# Mutating a minibinder against an F-box/FBD/LRR-repeat protein

The target was the F-box/FBD/LRR-repeat protein At5g56420-like from Hologalegina, possibly just one domain of it: MMMHSHVPVRIFCNAEFLRVDEFWDVDIPTFPNLIHMELSLRSNDQWKSVFDILNHCPQLQTFVIENVFWSTDTGSGIWPDTHVVVPECFSSQLRKCVFIDFTGRECEMRFVKFVMQNSTLLRTMAIFSKPDLIHEETHEMLKELASCPRSSAACELLFM

The starting design was a three-helix minibinder of 64 residues: MEFDEDSEREYRRLLIKLLDLDSEELIKLIKKFQELILNMSPEEAKKYYQEAYEELIKLAEKLE

This is the structural model for those sequences.
Amino acid sequence: MMMHSHVPVRIFCNAEFLRVDEFWDVDIPTFPNLIHMELSLRSNDQWKSVFDILNHCPQLQTFVIENVFWSTDTGSGIWPDTHVVVPECFSSQLRKCVFIDFTGRECEMRFVKFVMQNSTLLRTMAIFSKPDLIHEETHEMLKELASCPRSSAACELLFM
Amino acid sequence: MEFDEDSEREYRRLLIKLLDLDSEELIKLIKKFQELILNMSPEEAKKYYQEAYEELIKLAEKLE
Repeated sequence: MMMHSHVPVRIFCNAEFLRVDEFWDVDIPTFPNLIHMELSLRSNDQWKSVFDILNHCPQLQTFVIENVFWSTDTGSGIWPDTHVVVPECFSSQLRKCVFIDFTGRECEMRFVKFVMQNSTLLRTMAIFSKPDLIHEETHEMLKELASCPRSSAACELLFM
Repeated sequence: MEFDEDSEREYRRLLIKLLDLDSEELIKLIKKFQELILNMSPEEAKKYYQEAYEELIKLAEKLE
């Protein structure tokens, strides 16, 4: 039996900085004062959960998402099949989005493009490719990302 | 560039640290490597990744 220990909901709701290492599928609290979130992506099937939590962070200014799965079981990914509502923070507050250990899989590309296309105040999209990718893959990823329309004229794409 | 588990943890730690600094030097370094990615031959790629890693480490040490 797994014992479940939680930081009280009130503490999460008051946080300005949060690191999320595991997702819950239900009862995501609202983080009204959250300015910085770091999120570990453990499965390519968690993209609905990524949007669900982003929709609960209206004042988010910095979003860091990091691939942390080490298994080779990396399905094609599941993009939310309902109409994805653009999170409120994308138009109101979001200034920096960072993707660490980016592999360029379909849903990862869709996500970073979605952020660039819908984040009107974004100044930085920083993408750090997974270190073991080959040069040909990083070439293709950078060319595709560089051609992506940006809703923010100030948005700089940083890819390495 | 070759990574084992210890090197991957150090690389991530460096990236997180560098992102918190939000420095003009980091932005310039990344833009340098963006341009190199677009213009490199496949043979140059092996050298590129080692240079990128070494320059990130140097920058992290300088900015600490």

The site combined a largely hydrophobic sheet (V98, I100, F128 and the terminal strand from E156 to M160) with a helix carrying H135, H139 and L142. The charged K96 and D101 lay at its margins. Residues numbered above 64 belong to the target, and the rest to the binder unless stated otherwise.

All structures and changes in binding here were computed by a model, not measured. Each step was compared with the baseline, the best design up to that point.

## Step 1: E5A, A45G, A52M

E5 had no steady contact, while in helix 3 A45 rested on H135 and A52 grazed M160. The variant ranked about the same and was not kept. G45 lost its contact and M52 packed on M160, changes that may have been minor or may have cancelled.

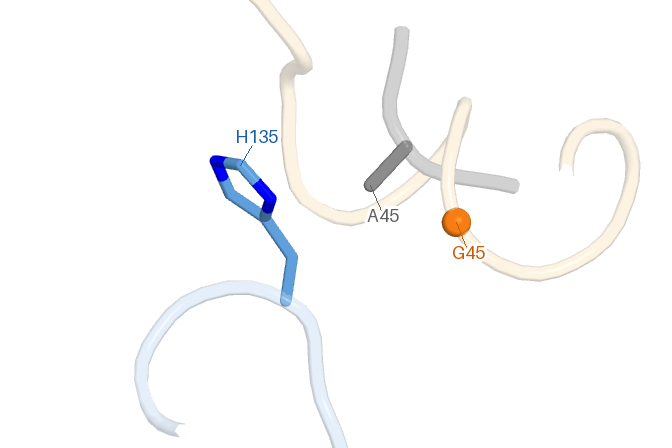
A45G near H135, with the old side chain in gray, the new in orange and target residues in blue. Only one of the repeated predictions is pictured each time, with dashes for its possible hydrogen bonds; the text counts only contacts that most of the models share.

## Step 2: D20S, K31N, Y48L

D20 sat near the like charge of the target's E38, K31 formed a salt bridge with E156 and lay against L158, and Y48 had no steady partner. This design ranked worse. The model could not place it confidently, so the cause remained unclear.

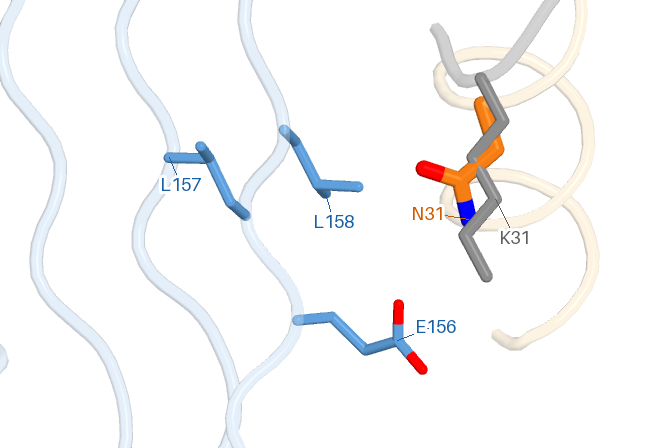
K31N beside E156, L157 and L158.

## Step 3: Y11W, Q34I

Y11 made no lasting contact. Q34, in helix 2, packed against L142, L158 and F159 and hydrogen-bonded to the backbone of L157 and F159. Computed binding went down, and no reliable pose emerged. Isoleucine cannot make those side-chain hydrogen bonds, a plausible cost.

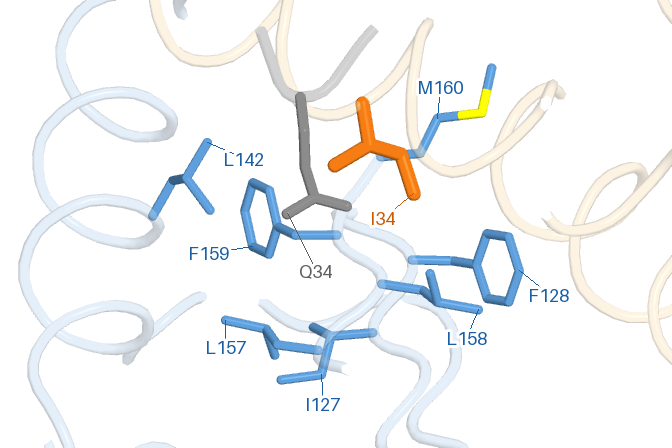
Q34I, laid onto the earlier pose, near L142 and L157 to M160.

## Step 4: L26F, A52M

L26, in helix 2, had no steady contact, and A52 only brushed M160. The pair ranked far better and became the baseline. The pose shifted: F26 packed on M160, M52 grazed F159, and R12 and I16 gained F128, while K31 and Q34 left L158 and F33 left M160. Since A52M had brought no gain in step 1's combination, L26F was the likelier contributor, perhaps by reseating the binder, but neither was tested alone.

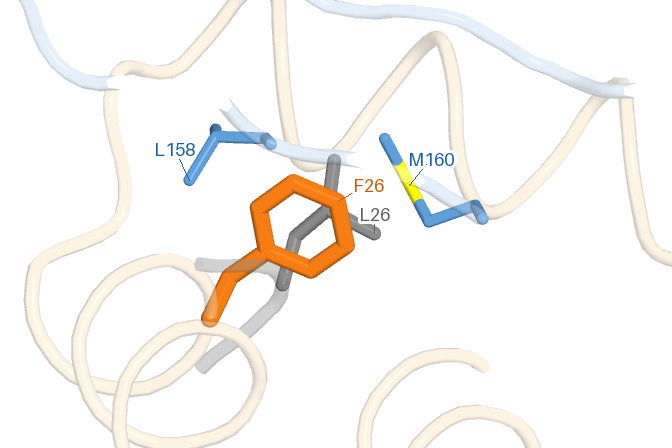
L26F beside L158 and M160.

## Step 5: R12N, D22A, E43Q

R12 paired with D101 and leaned on F128, D22 paired with K96, and E43 sat near the like-charged E136. The result ranked worse. N12 kept only a hydrogen bond to D101, A22 lost K96, and L19 let go of K96 and A126. Losing the salt bridges probably outweighed any relief of repulsion from Q43.

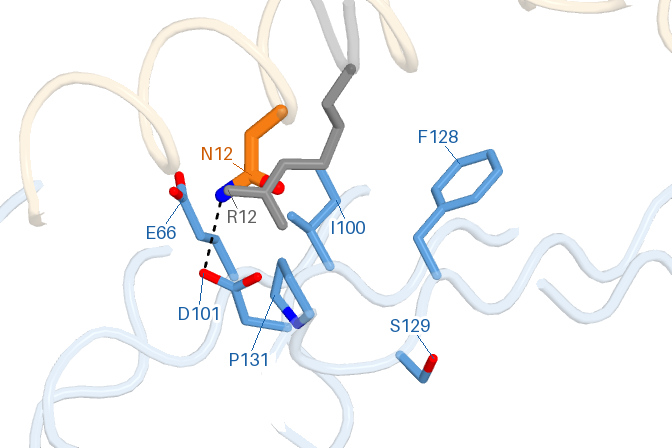
R12N near I100, D101 and F128.

## Step 6: I37L, L38F

At the end of helix 2, I37 lightly touched H139 and L142, and L38 packed on L142, K143 and A146. Computed binding went down sharply. L37 only grazed H139 and M160, while F38 touched K143 and made a backbone hydrogen bond to H139. The pose moved, pulling R12 and I16 off F128 and F26 off M160. The ring may have fitted poorly against the target's helix.

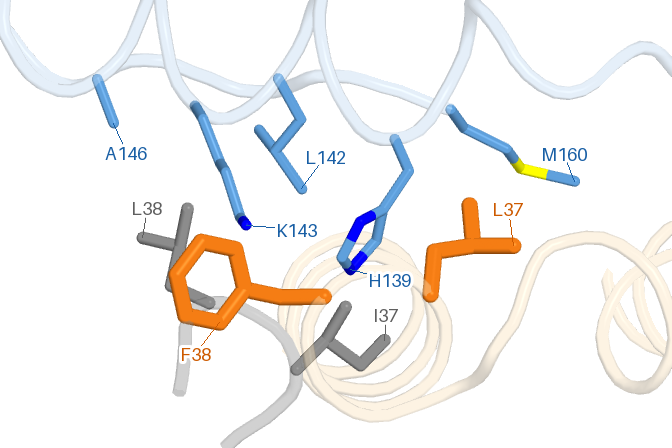
L38F and I37L near H139, L142, K143 and A146.

## Step 7: I16A, F26M

I16 covered I100 and F128, and F26 lay on M160. The ranking hardly moved, and the baseline stayed. Neither new residue held a steady contact, but F3 reached D132 and Y11 reached S129 and P131, possibly compensating. Evidently the contact between F26 and M160 was not indispensable.

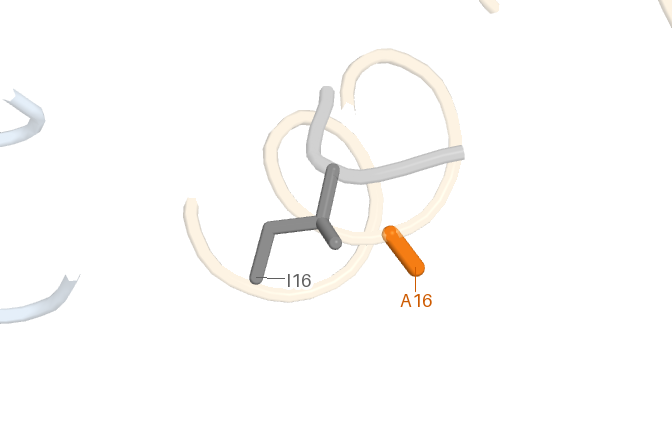
I16A, with the old binder laid onto the new pose and no target residue close enough to draw.

## Step 8: I30V, K31L, Y53H

I30 packed on L158 and M160, K31 formed a salt bridge with E156, and Y53 had no steady contact. This variant ranked better, and all three mutations were carried forward. V30 kept the same partners, L31 packed on E156 and L158, and H53 made no steady contact. Nonpolar cover for the terminal strand may have been worth more than an exposed salt bridge, though no mutation was isolated.

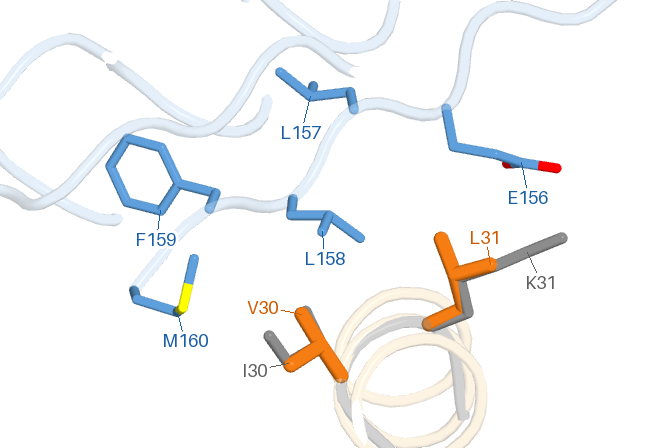
I30V and K31L along the strand from E156 to M160.

## Step 9: R12K, P42E, L56W

R12 bridged to D101 while lying across I100 and F128, P42 rested on E136 and H139, and L56 skimmed M160. The design ranked far worse. K12 kept the salt bridge but lost F128, E42 brought a negative charge next to E136, and W56 packed on M160. Repulsion and reduced packing on the sheet could both have contributed.

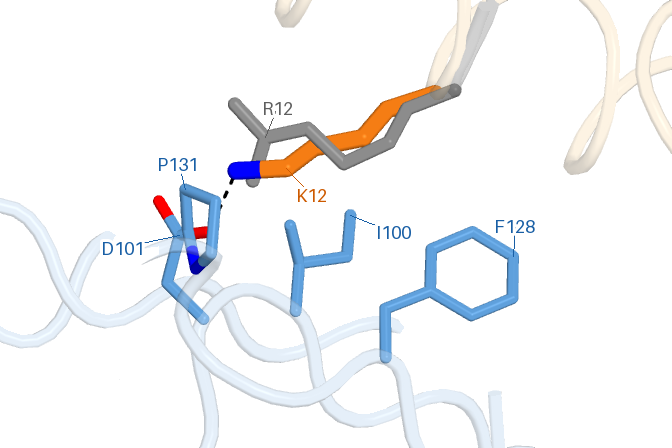
R12K near I100, D101, F128 and P131.

## Step 10: L19I, Y49I

L19, in helix 1, packed on V98, A126 and F128, with a backbone hydrogen bond to K96. Y49 touched H135 and hydrogen-bonded to H139. Computed binding dropped steeply. I19 no longer reached A126, and I49 lost the hydrogen bond. Isoleucine branches close to the backbone and may have matched the sheet less well than leucine.

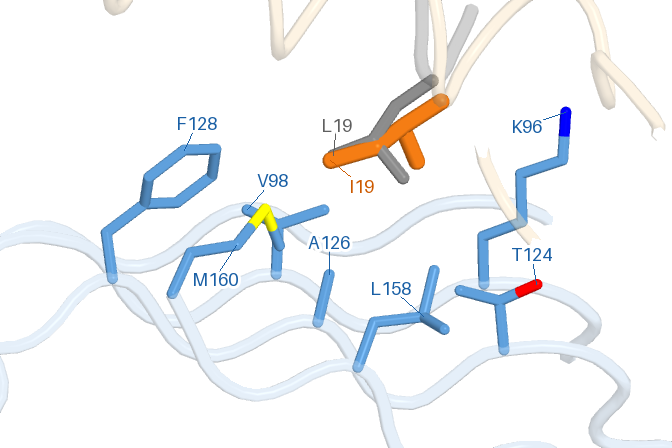
L19I over V98, A126 and F128.

## Step 11: L19Y, D22N, S41V

L19 occupied that same hydrophobic patch, D22 paired with K96, and S41 brushed H139. Together these mutations ranked far worse. Y19 spread onto T124 and L158 but lost the backbone bond to K96, N22 lost the salt bridge, and V41 still only brushed H139. Wider contact apparently could not replace the polar ties to K96.

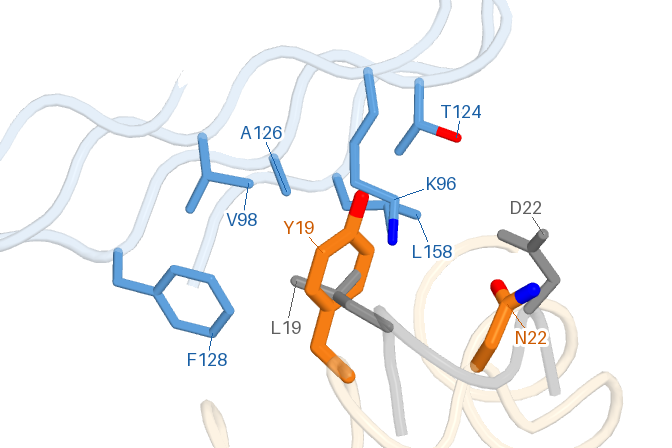
L19Y and D22N near K96, V98, T124, A126, F128 and L158.

## Step 12: I27Y, Q34F, A45H

I27 lay on L158, Q34 hydrogen-bonded to the backbone of the terminal strand, and A45 grazed H139. Computed binding fell a long way. Y27 and H45 gained hydrogen bonds to T124 and H139 respectively, but F34 offered only packing, and the pose shifted. As in step 3, a nonpolar residue at 34 may have left the strand's backbone without a partner.

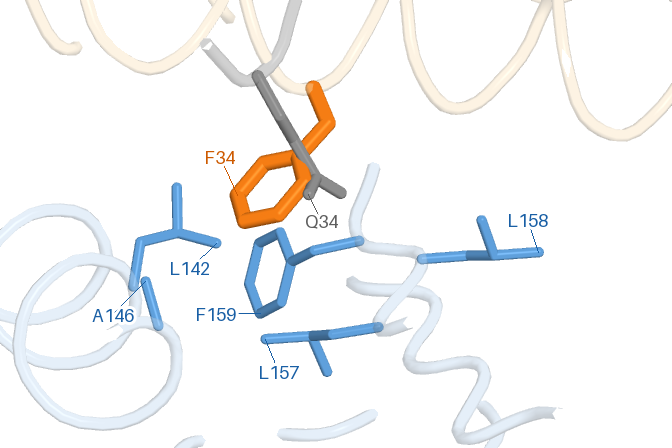
Q34F near L142, L157, L158 and F159.

## Step 13: V30I, L38N

V30 sat on L158 and M160, and L38 on L142, K143 and A146. The pair ranked far worse, with no dependable pose. Earlier baselines had accommodated I30, so suspicion fell mainly on the polar N38 facing a largely nonpolar patch.

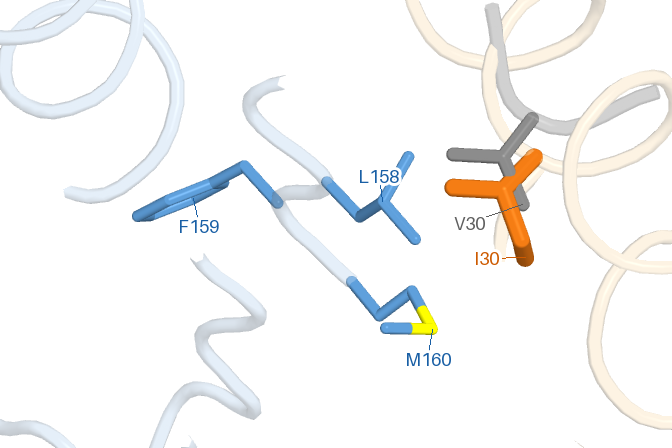
V30I beside L158, F159 and M160.

## Step 14: Q34N, K46G

Q34 packed on L142 and F159 and bonded to the backbone of L157 and F159, while K46 lay against H135. Computed binding went up, making this the new baseline. N34 kept the packing and the bond to F159, and G46 only grazed H135. I37 settled against H139 and L142, and A45 against H139, although Y49 lost its hydrogen bond. The shorter side chains may have let the binder sit closer to the target's helix.

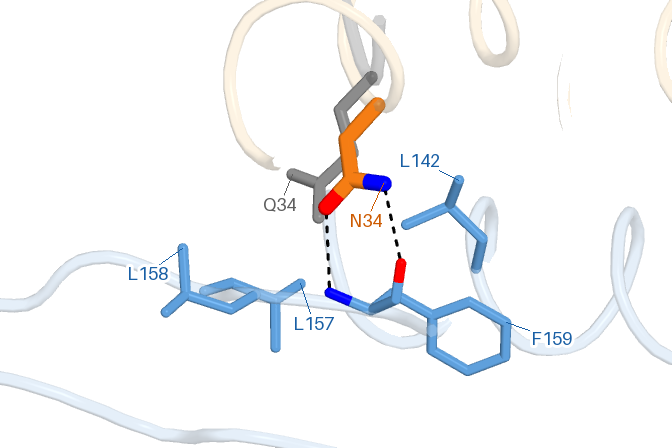
Q34N near L142, L157, L158 and F159.

## Step 15: V30A, N34Q, I37T

V30 covered L158 and M160, N34 bonded to F159, and I37 packed on L142. This version ranked far worse. Q34 regained the bond to L157, but A30 scarcely reached L158 and T37 lost L142. Thinner hydrophobic packing along helix 2 was a likely cause.

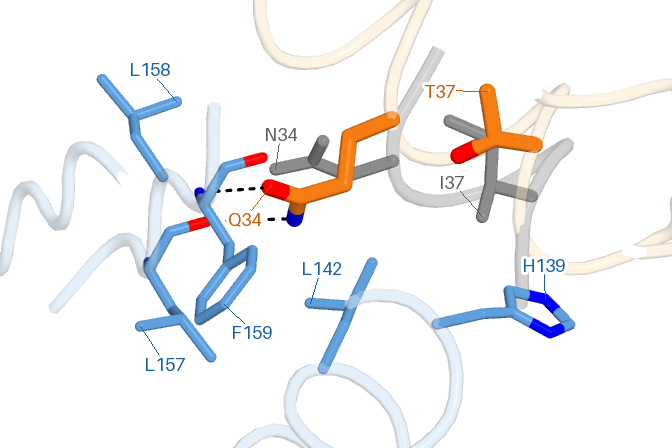
N34Q and I37T near H139, L142 and L157 to F159.

## Step 16: L38F, P42H, G46W

All three faced the target's helix: L38 at L142, K143 and A146, P42 at E136 and H139, and G46 lightly at H135. Computed binding went down heavily, and the pose was uncertain. The larger side chains may have crowded this surface, consistent with the result for F38 in step 6.

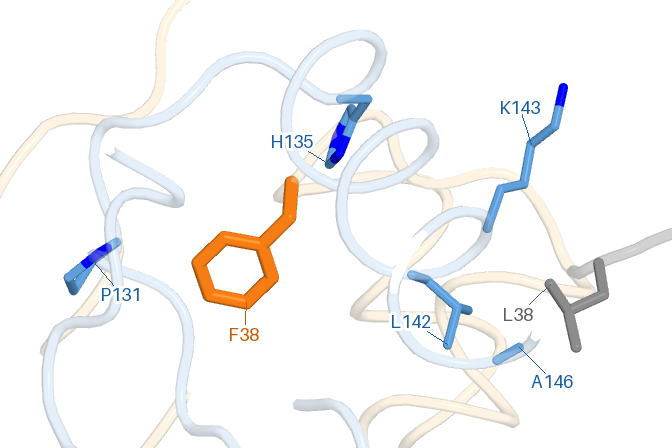
L38F, laid onto the earlier pose, near L142, K143 and A146.

## Step 17: E8L, I16L, L56D

E8 touched P131, I16 packed on I100 and F128, and L56 grazed M160. The variant ranked far worse. L16 kept only F128, and neither L8 nor D56 held a contact. These modest losses did not explain so large a drop, especially as step 7 had tolerated A16. A charge at the formerly nonpolar position 56 may have disturbed the binder's own packing.

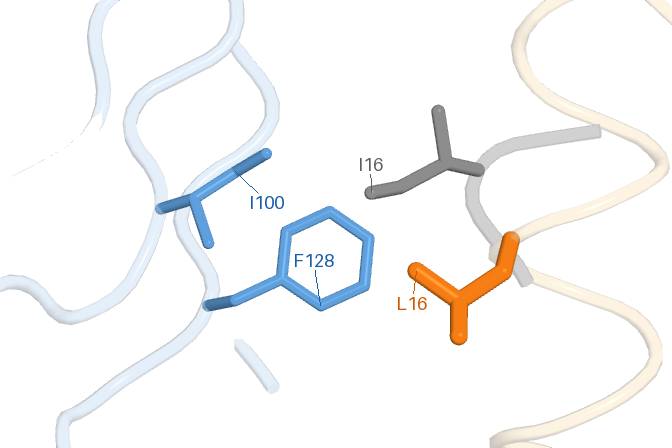
I16L beside I100 and F128.

## Step 18: E5A, E8K, H53Y

E5 had no steady partner, E8 touched P131, and H53 by now lay on M160. Computed binding was essentially unchanged, so the baseline stood. K8 and Y53 kept the same partners, A5 met P131 and D132, and R9 reached P131. Extra contact with this loop seemed to add little.

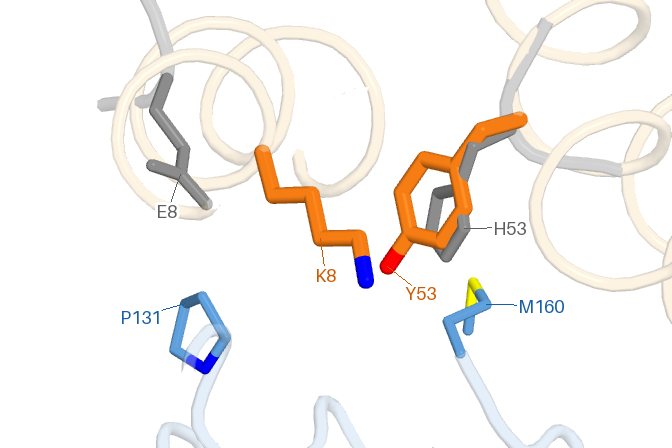
E8K and H53Y with P131 and M160.

## The final design

The best design came from step 14 and carried L26F, I30V, K31L, Q34N, K46G, A52M and Y53H. It ranked far better than the start, with a confidently predicted interface.

Its sequence was: MEFDEDSEREYRRLLIKLLDLDSEEFIKLVLKFNELILNMSPEEAGKYYQEMHEELIKLAEKLE

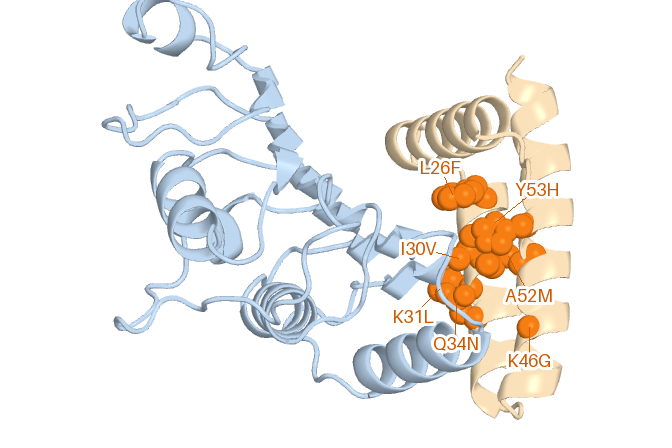
The final complex, with the target in pale blue, the binder in pale orange and side chains that differ from the start as orange spheres.

## What this target wants from a binder

Every step combined mutations, so preferences at single positions remain inferences. On helix 1 and the following loop, the predictions favored arginine at 12 to pair with D101 and cover F128, leucine at 19 over V98, A126 and F128, and aspartate at 22 facing K96.

Along helix 2, they favored nonpolar cover for L158 and M160 from F26, I27, V30 and L31, although F26 could be replaced in one combination. Position 34 did best with an amide able to hydrogen-bond to the backbone of F159, with asparagine in the best design. Isoleucine at 37 and leucine at 38 suited the surface around L142. Helix 3 fared best with compact residues at 42, 45 and 46 against the target's helix, and with Y49 and M52 packing near F159 and M160.

The predictions disfavored combinations that broke the salt bridges to K96 or D101, made 34 nonpolar, shrank 30 and 37, put an aromatic or polar residue at 38, or placed an acid at 42 beside E136.